The target is a MoaD/ThiS family protein from a Candidatus Bathyarchaeota archaeon.

Target sequence: MSVTVKFVGSLRNLTGRGRITLKVDGEKALKEIIDMIIKDFPKTNVLLDPELKNPKPNTLIIVNEKEISVLNGLETIIKDGDEIVFVPVSHGG

Starting antibody Fv, numbered sequentially along each chain: VH: EVQLVQSGAEVKKPGSSVKVSCKASGGSFKNASISWVRQAPGQGLEWMGGYIPVFRTTNYAQKFQGRVTITADESTSTAYMELSSLRSEDTAVYYCARTELIKNGNIYVESYENTYWGQGTLVTVSS VL: DIQMTQSPSSLSASVGDRVTITCRASQSIYDELNWYQQKPGKAPKLLIYDADFLKSGVPSRFSGSGSGTDFTLTISSLQPEDFATYYCQQHYYYTYTFGQGTKLEIK

Folding the sequences together gives this model.
């Protein structure tokens, strides 16, 4: 399956790209997708609190246009064709 | 280093079809995003559709849905665009474009630094 | 499909001028926008990708800015070789829609 992941604004520096696409075998929890990203782009480890495995307070995670707090948080199941967007909270133009 | 060479100009009658080829040399379409873009005389660029072979994903612009077919032959590094039911307003230069996908494990990233365009193919539709 | 609206559709300027071209998306594309230059009889040439990244080999007088729905291409000091048509292109969705173009002519 394929999953699209996007990094908005200054978060693009974590991967050097605004958009990456993952080829994934089967459905995964969002936390597992993030772990896969960190393995290949270590700078993205700032997306999770190292001590608690939570997103930093100044970063939003959106799955298919819904912020994860209204879903299942990091346990949100990611399916084929899903889109994950990392957005800085204090955005500068 | 990657060059895209398109098939030659064609003159077509209304109601017929055209199939334009785009051959990559110095690279392939295996890890690539392929786009077809046309430009009518004196008009702007118009994206027609695209194909990503590694994901077998095809997307067409709504305007061309049902008339356009985009395919690729990975063994010959050649992409194709077929446009059916031709009309005079389909007279245009047709471009193929290739953007490299960089693979890192299971992650694919479009590298716009490595985007190449074909020379264009003029298709003239006249009676 | 996402609509991309460029402004102005054409503009005349002199060598040395600062030129600004805008592009508006019909819905948020975050920063997933490219800028292209096209000269008559030639394929388009990528200038800026992902709103503000300058492609290798493109002169530093070109810059891009914006996010969400509103984007700007700026040429800080126009050169004779910059007379061309400029297009924005969104790539947030895999439909890759272009703006209608902005023709930049010598005054």
């Amino acid at each position: 399956m394929s999953v699209t992941v996007k990094f908005v604004g200054s978060l693009r520096n974590l991967t050097g790209r605004g958009r990456i696409t993952l080829k994934v075998d089967g459905e995964k929890a969002l936390k597992e997708i993030i772990d896969m990203i960190i393995k290949d782009f270590p700078k993205t480890n700032v997306l999770l609190d190292p001590e608690l495995k939570n997103p930093k307070p100044n970063t939003l995670i959106i799955v298919n246009e819904k912020e994860i707090s209204v879903l299942n948080g990091l346990e949100t199941i990611i399916k084929d064709g899903d889109e994950i967007v990392f957005v800085p909270v204090s955005h500068g133009g | 280093e990657v060059q895209l060479v398109q098939s030659g100009a064609e003159v077509k009658k209304p109601g017929s079809s055209v199939k334009v080829s785009c051959k990559a040399s110095g690279g392939s379409f295996k890890n690539a995003s392929i786009s077809w873009v046309r430009q009518a005389p004196g008009q702007g660029l118009e994206w027609m559709g695209g194909y990503i072979p590694v994901f077998r994903t095809t997307n067409y612009a709504q305007k061309f849905q049902g008339r356009v077919t985009i395919t690729a032959d990975e063994s010959t590094s050649t992409a194709y665009m077929e446009l059916s039911s031709l009309r005079s307003e389909d007279t245009a230069v047709y471009y193929c474009a290739r953007t490299e996908l960089i693979k890192n494990g299971n992650i694919y990233v479009e590298s716009y630094e490595n985007t190449y365009w074909g020379q264009g193919t003029l298709v003239t539709v006249s009676s | 499909d996402i609509q991309m609206t460029q402004s102005p559709s054409s503009l005349s300027a002199s060598v040395g001028d600062r030129v600004t071209i805008t592009c508006r998306a019909s819905q948020s594309i975050y920063d997933e926008l490219n800028w292209y230059q096209q000269k008559p009889g030639k394929a388009p040439k990528l200038l800026i990708y992902d709103a503000d990244f300058l492609k290798s080999g493109v002169p530093s007088r070109f810059s891009g800015s914006g996010s969400g729905t509103d984007f700007t291409l700026t040429i800080s000091s126009l050169q004779p070789e910059d007379f061309a048509t400029y297009y924005c292109q969104q790539h947030y969705y895999y439909t890759y829609t272009f703006g209608q173009g902005t023709k930049l002519e010598i005054k």

All structures and binding effects here are computed predictions, not experimental findings.

The first design changes VH asparagine 104 to arginine and VL aspartate 31 to glutamate. The asparagine hydrogen-bonds to the target's Asp40 backbone; the aspartate bonds to its Gly9 backbone and salt-bridges its Arg12. In simulations, this variant is predicted to bind far more favorably than the start and becomes the running best. Both backbone bonds survive, the salt bridge goes, and VH Arg104 now rests against target Phe41. Added packing may help, though neither substitution can be credited alone.

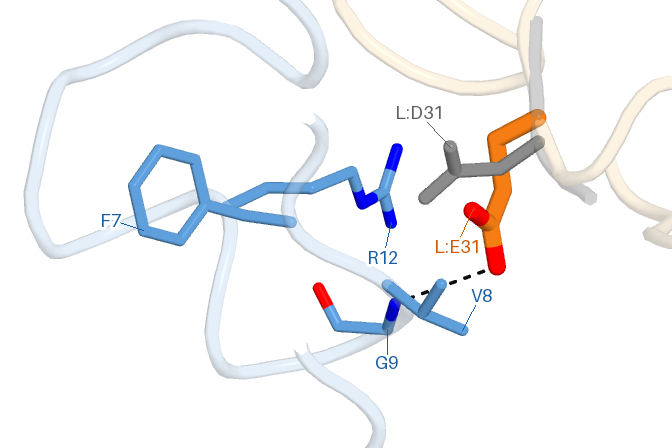
VL aspartate 31 (gray) to glutamate (orange), with target Val8, Gly9 and Arg12 (blue). Here and below, any dashes link polar atoms that lie close in one sampled model; a bond that most other predictions lack is treated as absent in the text.

Next come VH tyrosine 108 to histidine and VL tyrosine 49 to phenylalanine. The former pairs backbones with target Thr21 and lies against Lys23; the latter contacts target Arg17. With both applied, predicted binding is greatly reduced, and they are dropped. The model finds no reliable placement for the antibody, so contacts cannot explain the loss.

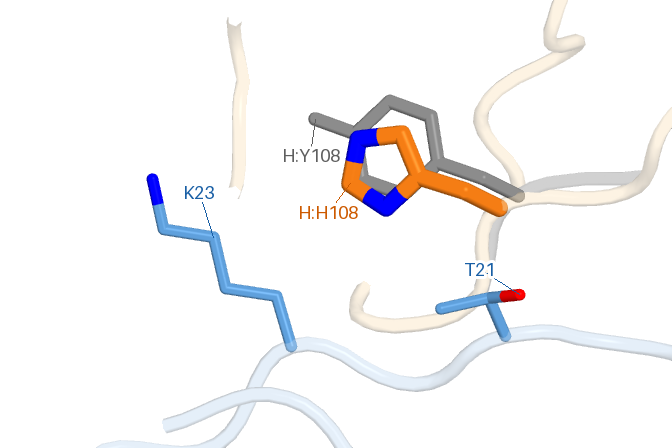
VH tyrosine 108 to histidine, with target Thr21 and Lys23.

VL tyrosine 30 to leucine replaces a ring touching target Lys6, Val8 and Val85. This sequence is predicted to bind more tightly and becomes the running best. Leucine keeps the first two contacts, and VL Tyr94 gains a hydrogen bond to target Thr4. A smaller hydrophobic side chain apparently suffices here.

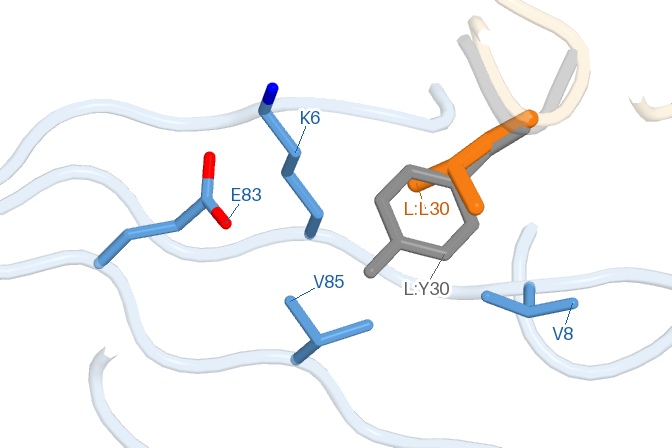
VL tyrosine 30 to leucine, with target Lys6, Val8 and Val85.

The next design combines VH glycine 105 to arginine, VH tyrosine 112 to aspartate, VL aspartate 52 to glutamine and VL tyrosine 94 to tryptophan. On the target, the originals respectively graze Asp40, lean on Arg17, salt-bridge Arg12 and hydrogen-bond to Thr4 and Thr21. Put simply, this binder is expected to stick much less tightly, so it is set aside. VH Arg105 gains a salt bridge to target Asp40, but the other three positions lose steady contact, which probably outweighs it.

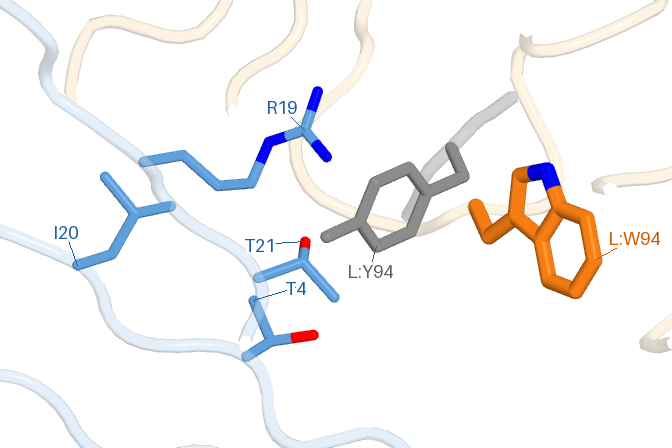
VL tyrosine 94 to tryptophan, with target Thr4, Arg19 and Thr21.

VL tyrosine 92 to aspartate alters a residue that makes a backbone hydrogen bond with target Lys6. In simulations of the complex, the variant is predicted to bind less favorably than the running best, which stands. The aspartate salt-bridges target Lys6 but sits near Glu83, where repulsion may cancel the benefit.

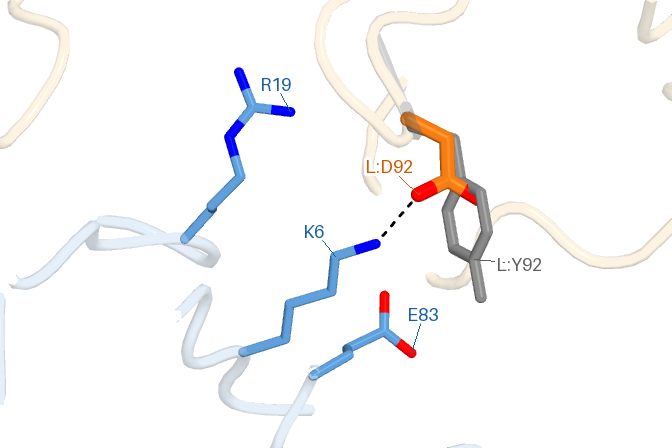
VL tyrosine 92 to aspartate, with target Lys6 and Glu83.

VL histidine 91 to threonine changes a residue with a backbone hydrogen bond to target Arg19. Modelled binding is roughly maintained, and the running best stays. That bond persists, plausibly because it depends little on the side chain, though VL Tyr94 loses its bond to target Thr21.

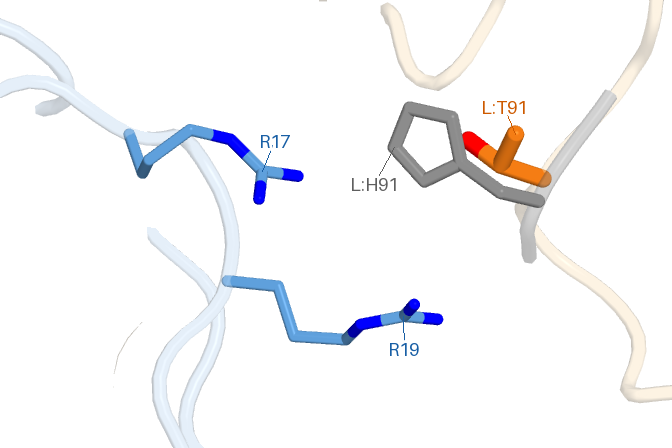
VL histidine 91 to threonine, with target Arg17 and Arg19.

VL histidine 91 to threonine and VL tyrosine 92 to aspartate then return alongside VH asparagine 106 to glutamate and VH tyrosine 112 to phenylalanine. VH Asn106 pairs backbones with target Lys23 and touches Met36, while VH Tyr112 leans on target Arg17. This sequence is computed to bind more tightly, and all four substitutions carry forward. The backbone pairing and ring packing remain, and VL Asp92 bridges to target Lys6, now without the close approach to Glu83. That may be why the aspartate is acceptable in this company, but the source of the gain is not isolated.

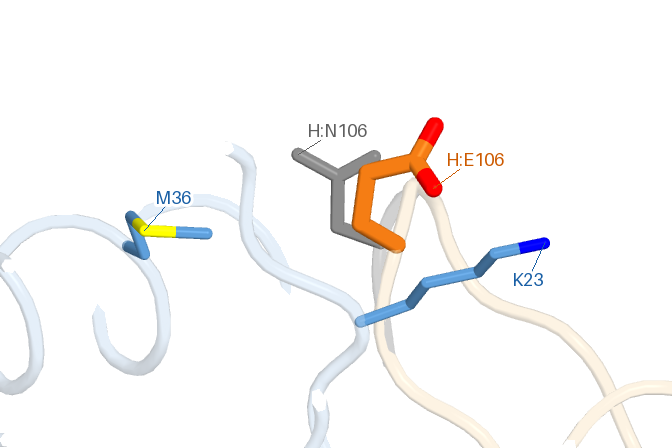
VH asparagine 106 to glutamate, with target Lys23 and Met36.

Four VL substitutions follow: glutamate 32 to methionine, tyrosine 49 to valine, aspartate 52 to isoleucine and aspartate 92 to asparagine. Between them, the acids salt-bridge target Lys6, Arg12 and Arg19, and the tyrosine contacts target Arg17. In short, the binder is predicted to stick less tightly and is not kept. VL Met32 still packs and VL Asn92 hydrogen-bonds to target Lys6, but VL Val49 and Ile52 make little contact. Lost charge pairing is a likely cause, despite a new bridge from VH Glu113 to target Arg17.

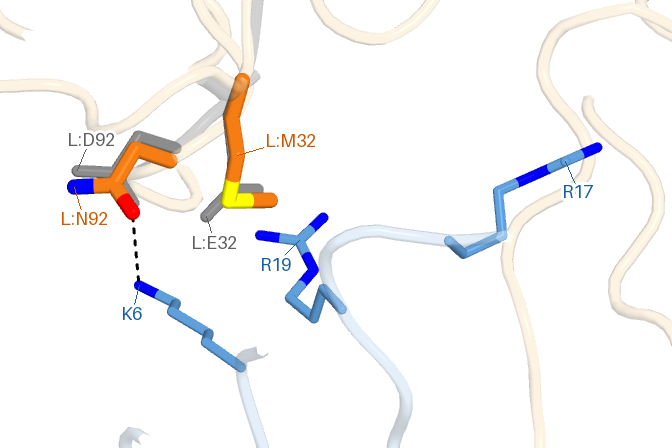
VL glutamate 32 to methionine and aspartate 92 to asparagine, with target Lys6, Arg17 and Arg19.

Another design takes VH phenylalanine 55, glycine 105 and isoleucine 107 each to leucine, plus VL phenylalanine 53 to histidine. VH Phe55 covers target Ser2, Thr21 and Lys23, and VH Gly105 grazes target Asp40. VH Ile107 nestles among target Ile20, Leu22, Ile37 and Phe41, while VL Phe53 meets target Arg12. In simulations, the variant is predicted to bind far less favorably and is discarded. No dependable binding geometry emerges. The hydrophobic patch may prefer isoleucine's shape, but any of the four could be responsible.

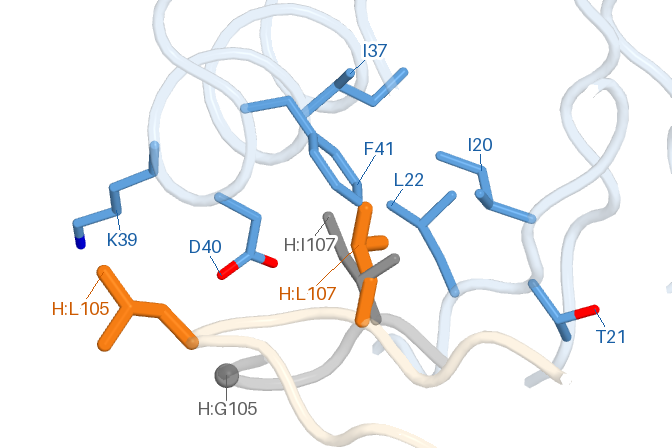
VH isoleucine 107 and glycine 105 to leucine, with target Ile20, Leu22, Ile37, Asp40 and Phe41.

VH glutamate 110 to aspartate shortens a residue that salt-bridges target Arg19 and has a backbone hydrogen bond with Arg17. With this applied, predicted binding is reduced, so glutamate stays. Both interactions persist, while VL Glu32 shifts its packing from target Arg19 to Lys6. Reach may matter, but the contacts offer no clear explanation.

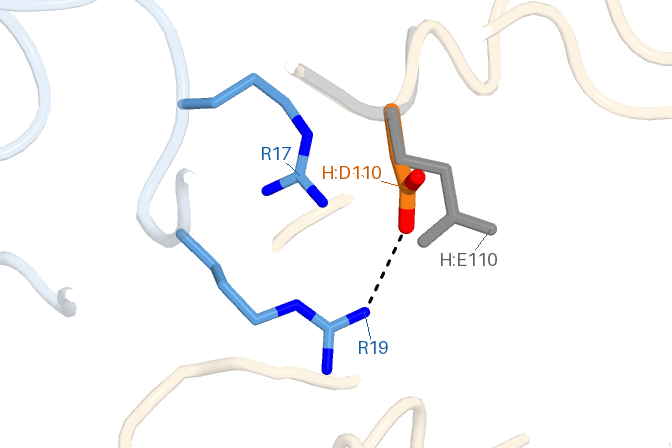
VH glutamate 110 to aspartate, with target Arg17 and Arg19.

VH isoleucine 52 to valine comes with VL tyrosine 94 to serine. The isoleucine has no lasting target contact, and the tyrosine hydrogen-bonds to target Thr4. The sequence is predicted to bind about as tightly, leaving the running best in place. Neither new residue holds on to the target, suggesting that this hydrogen bond is dispensable.

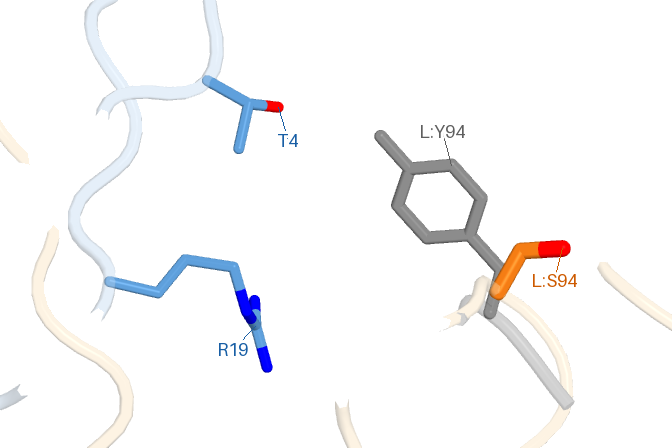
VL tyrosine 94 to serine, with target Thr4 and Arg19.

VH lysine 103 to glutamine, at a position without steady contact, is paired with VL aspartate 92 to arginine, at the bridge to target Lys6. Put simply, the pair is expected to make the binder stick less tightly, and neither is kept. VH Gln103 stays unengaged, and VL Arg92 bridges to target Glu65 and Glu83 instead. Packing is lost elsewhere on target Arg17, Arg19 and Phe41, so the new bridges may come at the expense of the surrounding fit.

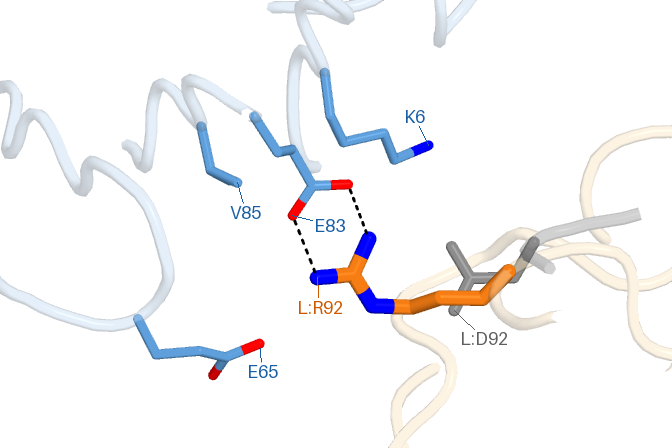
VL aspartate 92 to arginine, with target Lys6, Glu65 and Glu83.

Next are VH isoleucine 107 to leucine, VH tyrosine 108 to leucine, VH phenylalanine 112 to serine and VL aspartate 92 to glutamate. The originals respectively engage the target's hydrophobic patch, Thr21 and Lys23, Arg17, and Lys6. In simulations, predicted binding is far less favorable than for the running best, which is retained. The complex is too uncertain to read contacts from, though disrupted CDR-H3 packing is a plausible cause.

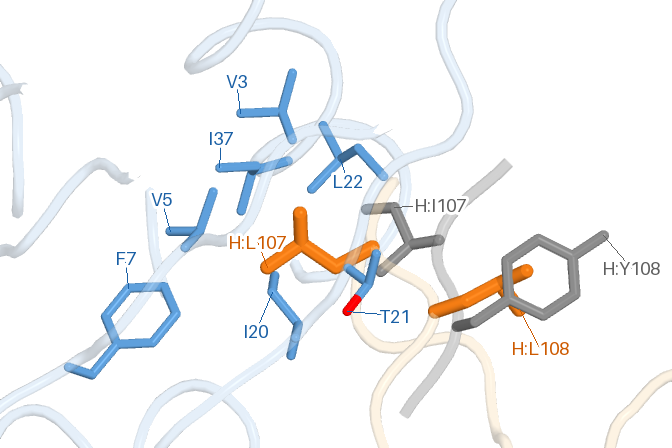
VH isoleucine 107 and tyrosine 108 to leucine, overlaid on the earlier pose, with target Ile20, Thr21, Leu22 and Ile37.

A VH-only design changes phenylalanine 55 to leucine, tyrosine 108 to arginine, glutamate 110 to asparagine and phenylalanine 112 to valine. The first two lie along target Thr21 and Lys23; the others together engage target Arg17 and Arg19. With these applied, computed binding falls sharply, and none carries forward. The model cannot settle on a docking arrangement. Removing three rings and an acid while adding positive charge probably suits this basic surface poorly.

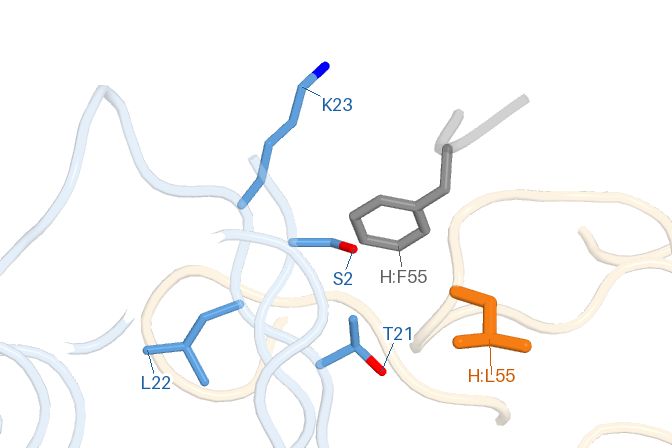
VH phenylalanine 55 to leucine, overlaid on the earlier pose, with target Ser2, Thr21 and Lys23.

VH valine 109 to threonine puts a hydroxyl into a side chain touching target Arg17, Ile20 and Phe41. The sequence is predicted to bind with about the same tightness, and valine stays. Threonine loses only the last of those contacts, its similar branched shape probably preserving the fit.

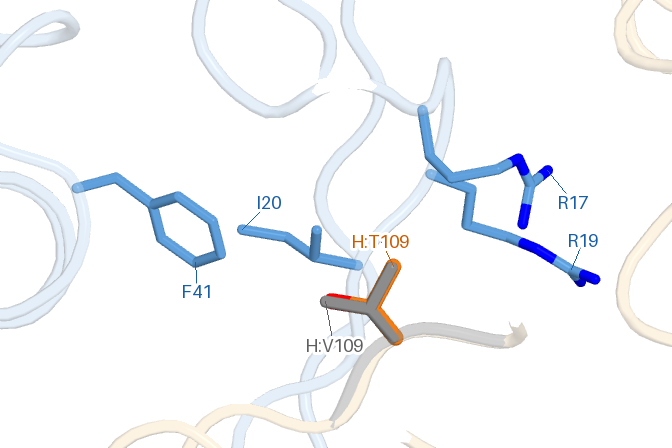
VH valine 109 to threonine, with target Arg17, Ile20 and Phe41.

The best design overall is the seventh, predicted to bind far better than the start, with a confidently modelled interface. It carries VH Arg104, Glu106 and Phe112, and VL Leu30, Glu31, Thr91 and Asp92.

Final sequence: VH: EVQLVQSGAEVKKPGSSVKVSCKASGGSFKNASISWVRQAPGQGLEWMGGYIPVFRTTNYAQKFQGRVTITADESTSTAYMELSSLRSEDTAVYYCARTELIKRGEIYVESFENTYWGQGTLVTVSS VL: DIQMTQSPSSLSASVGDRVTITCRASQSILEELNWYQQKPGKAPKLLIYDADFLKSGVPSRFSGSGSGTDFTLTISSLQPEDFATYYCQQTDYYTYTFGQGTKLEIK

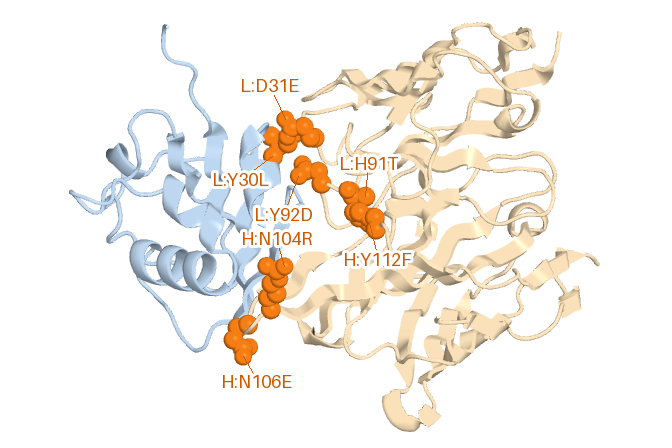
The final complex, with the target pale blue, the binder pale orange and substituted side chains as orange spheres.

For this target, the predictions favor a CDR-H3 that pairs backbones with target Lys23 and Thr21 through VH positions 106 and 108, and sets VH Ile107 into the hydrophobic patch. They favor keeping aromatic rings at VH 55, 108 and 112 and VL 49 and 53, although the evidence for these and for the isoleucine comes only from combined substitutions.

They also favor acids facing the target's basic residues: VH Glu110 and VL Glu32 at Arg19, VL Asp50 at Arg17, VL Asp52 at Arg12 and, depending on context, VL Asp92 at Lys6. Leucine is preferred to tyrosine at VL 30, while VL 91 and VH 109 tolerate threonine and VL 94 tolerates serine. The changes to avoid, by these predictions, are shortening VH Glu110, neutralizing several acids together, crowding target Glu83 with negative charge, and giving up established packing for a new salt bridge.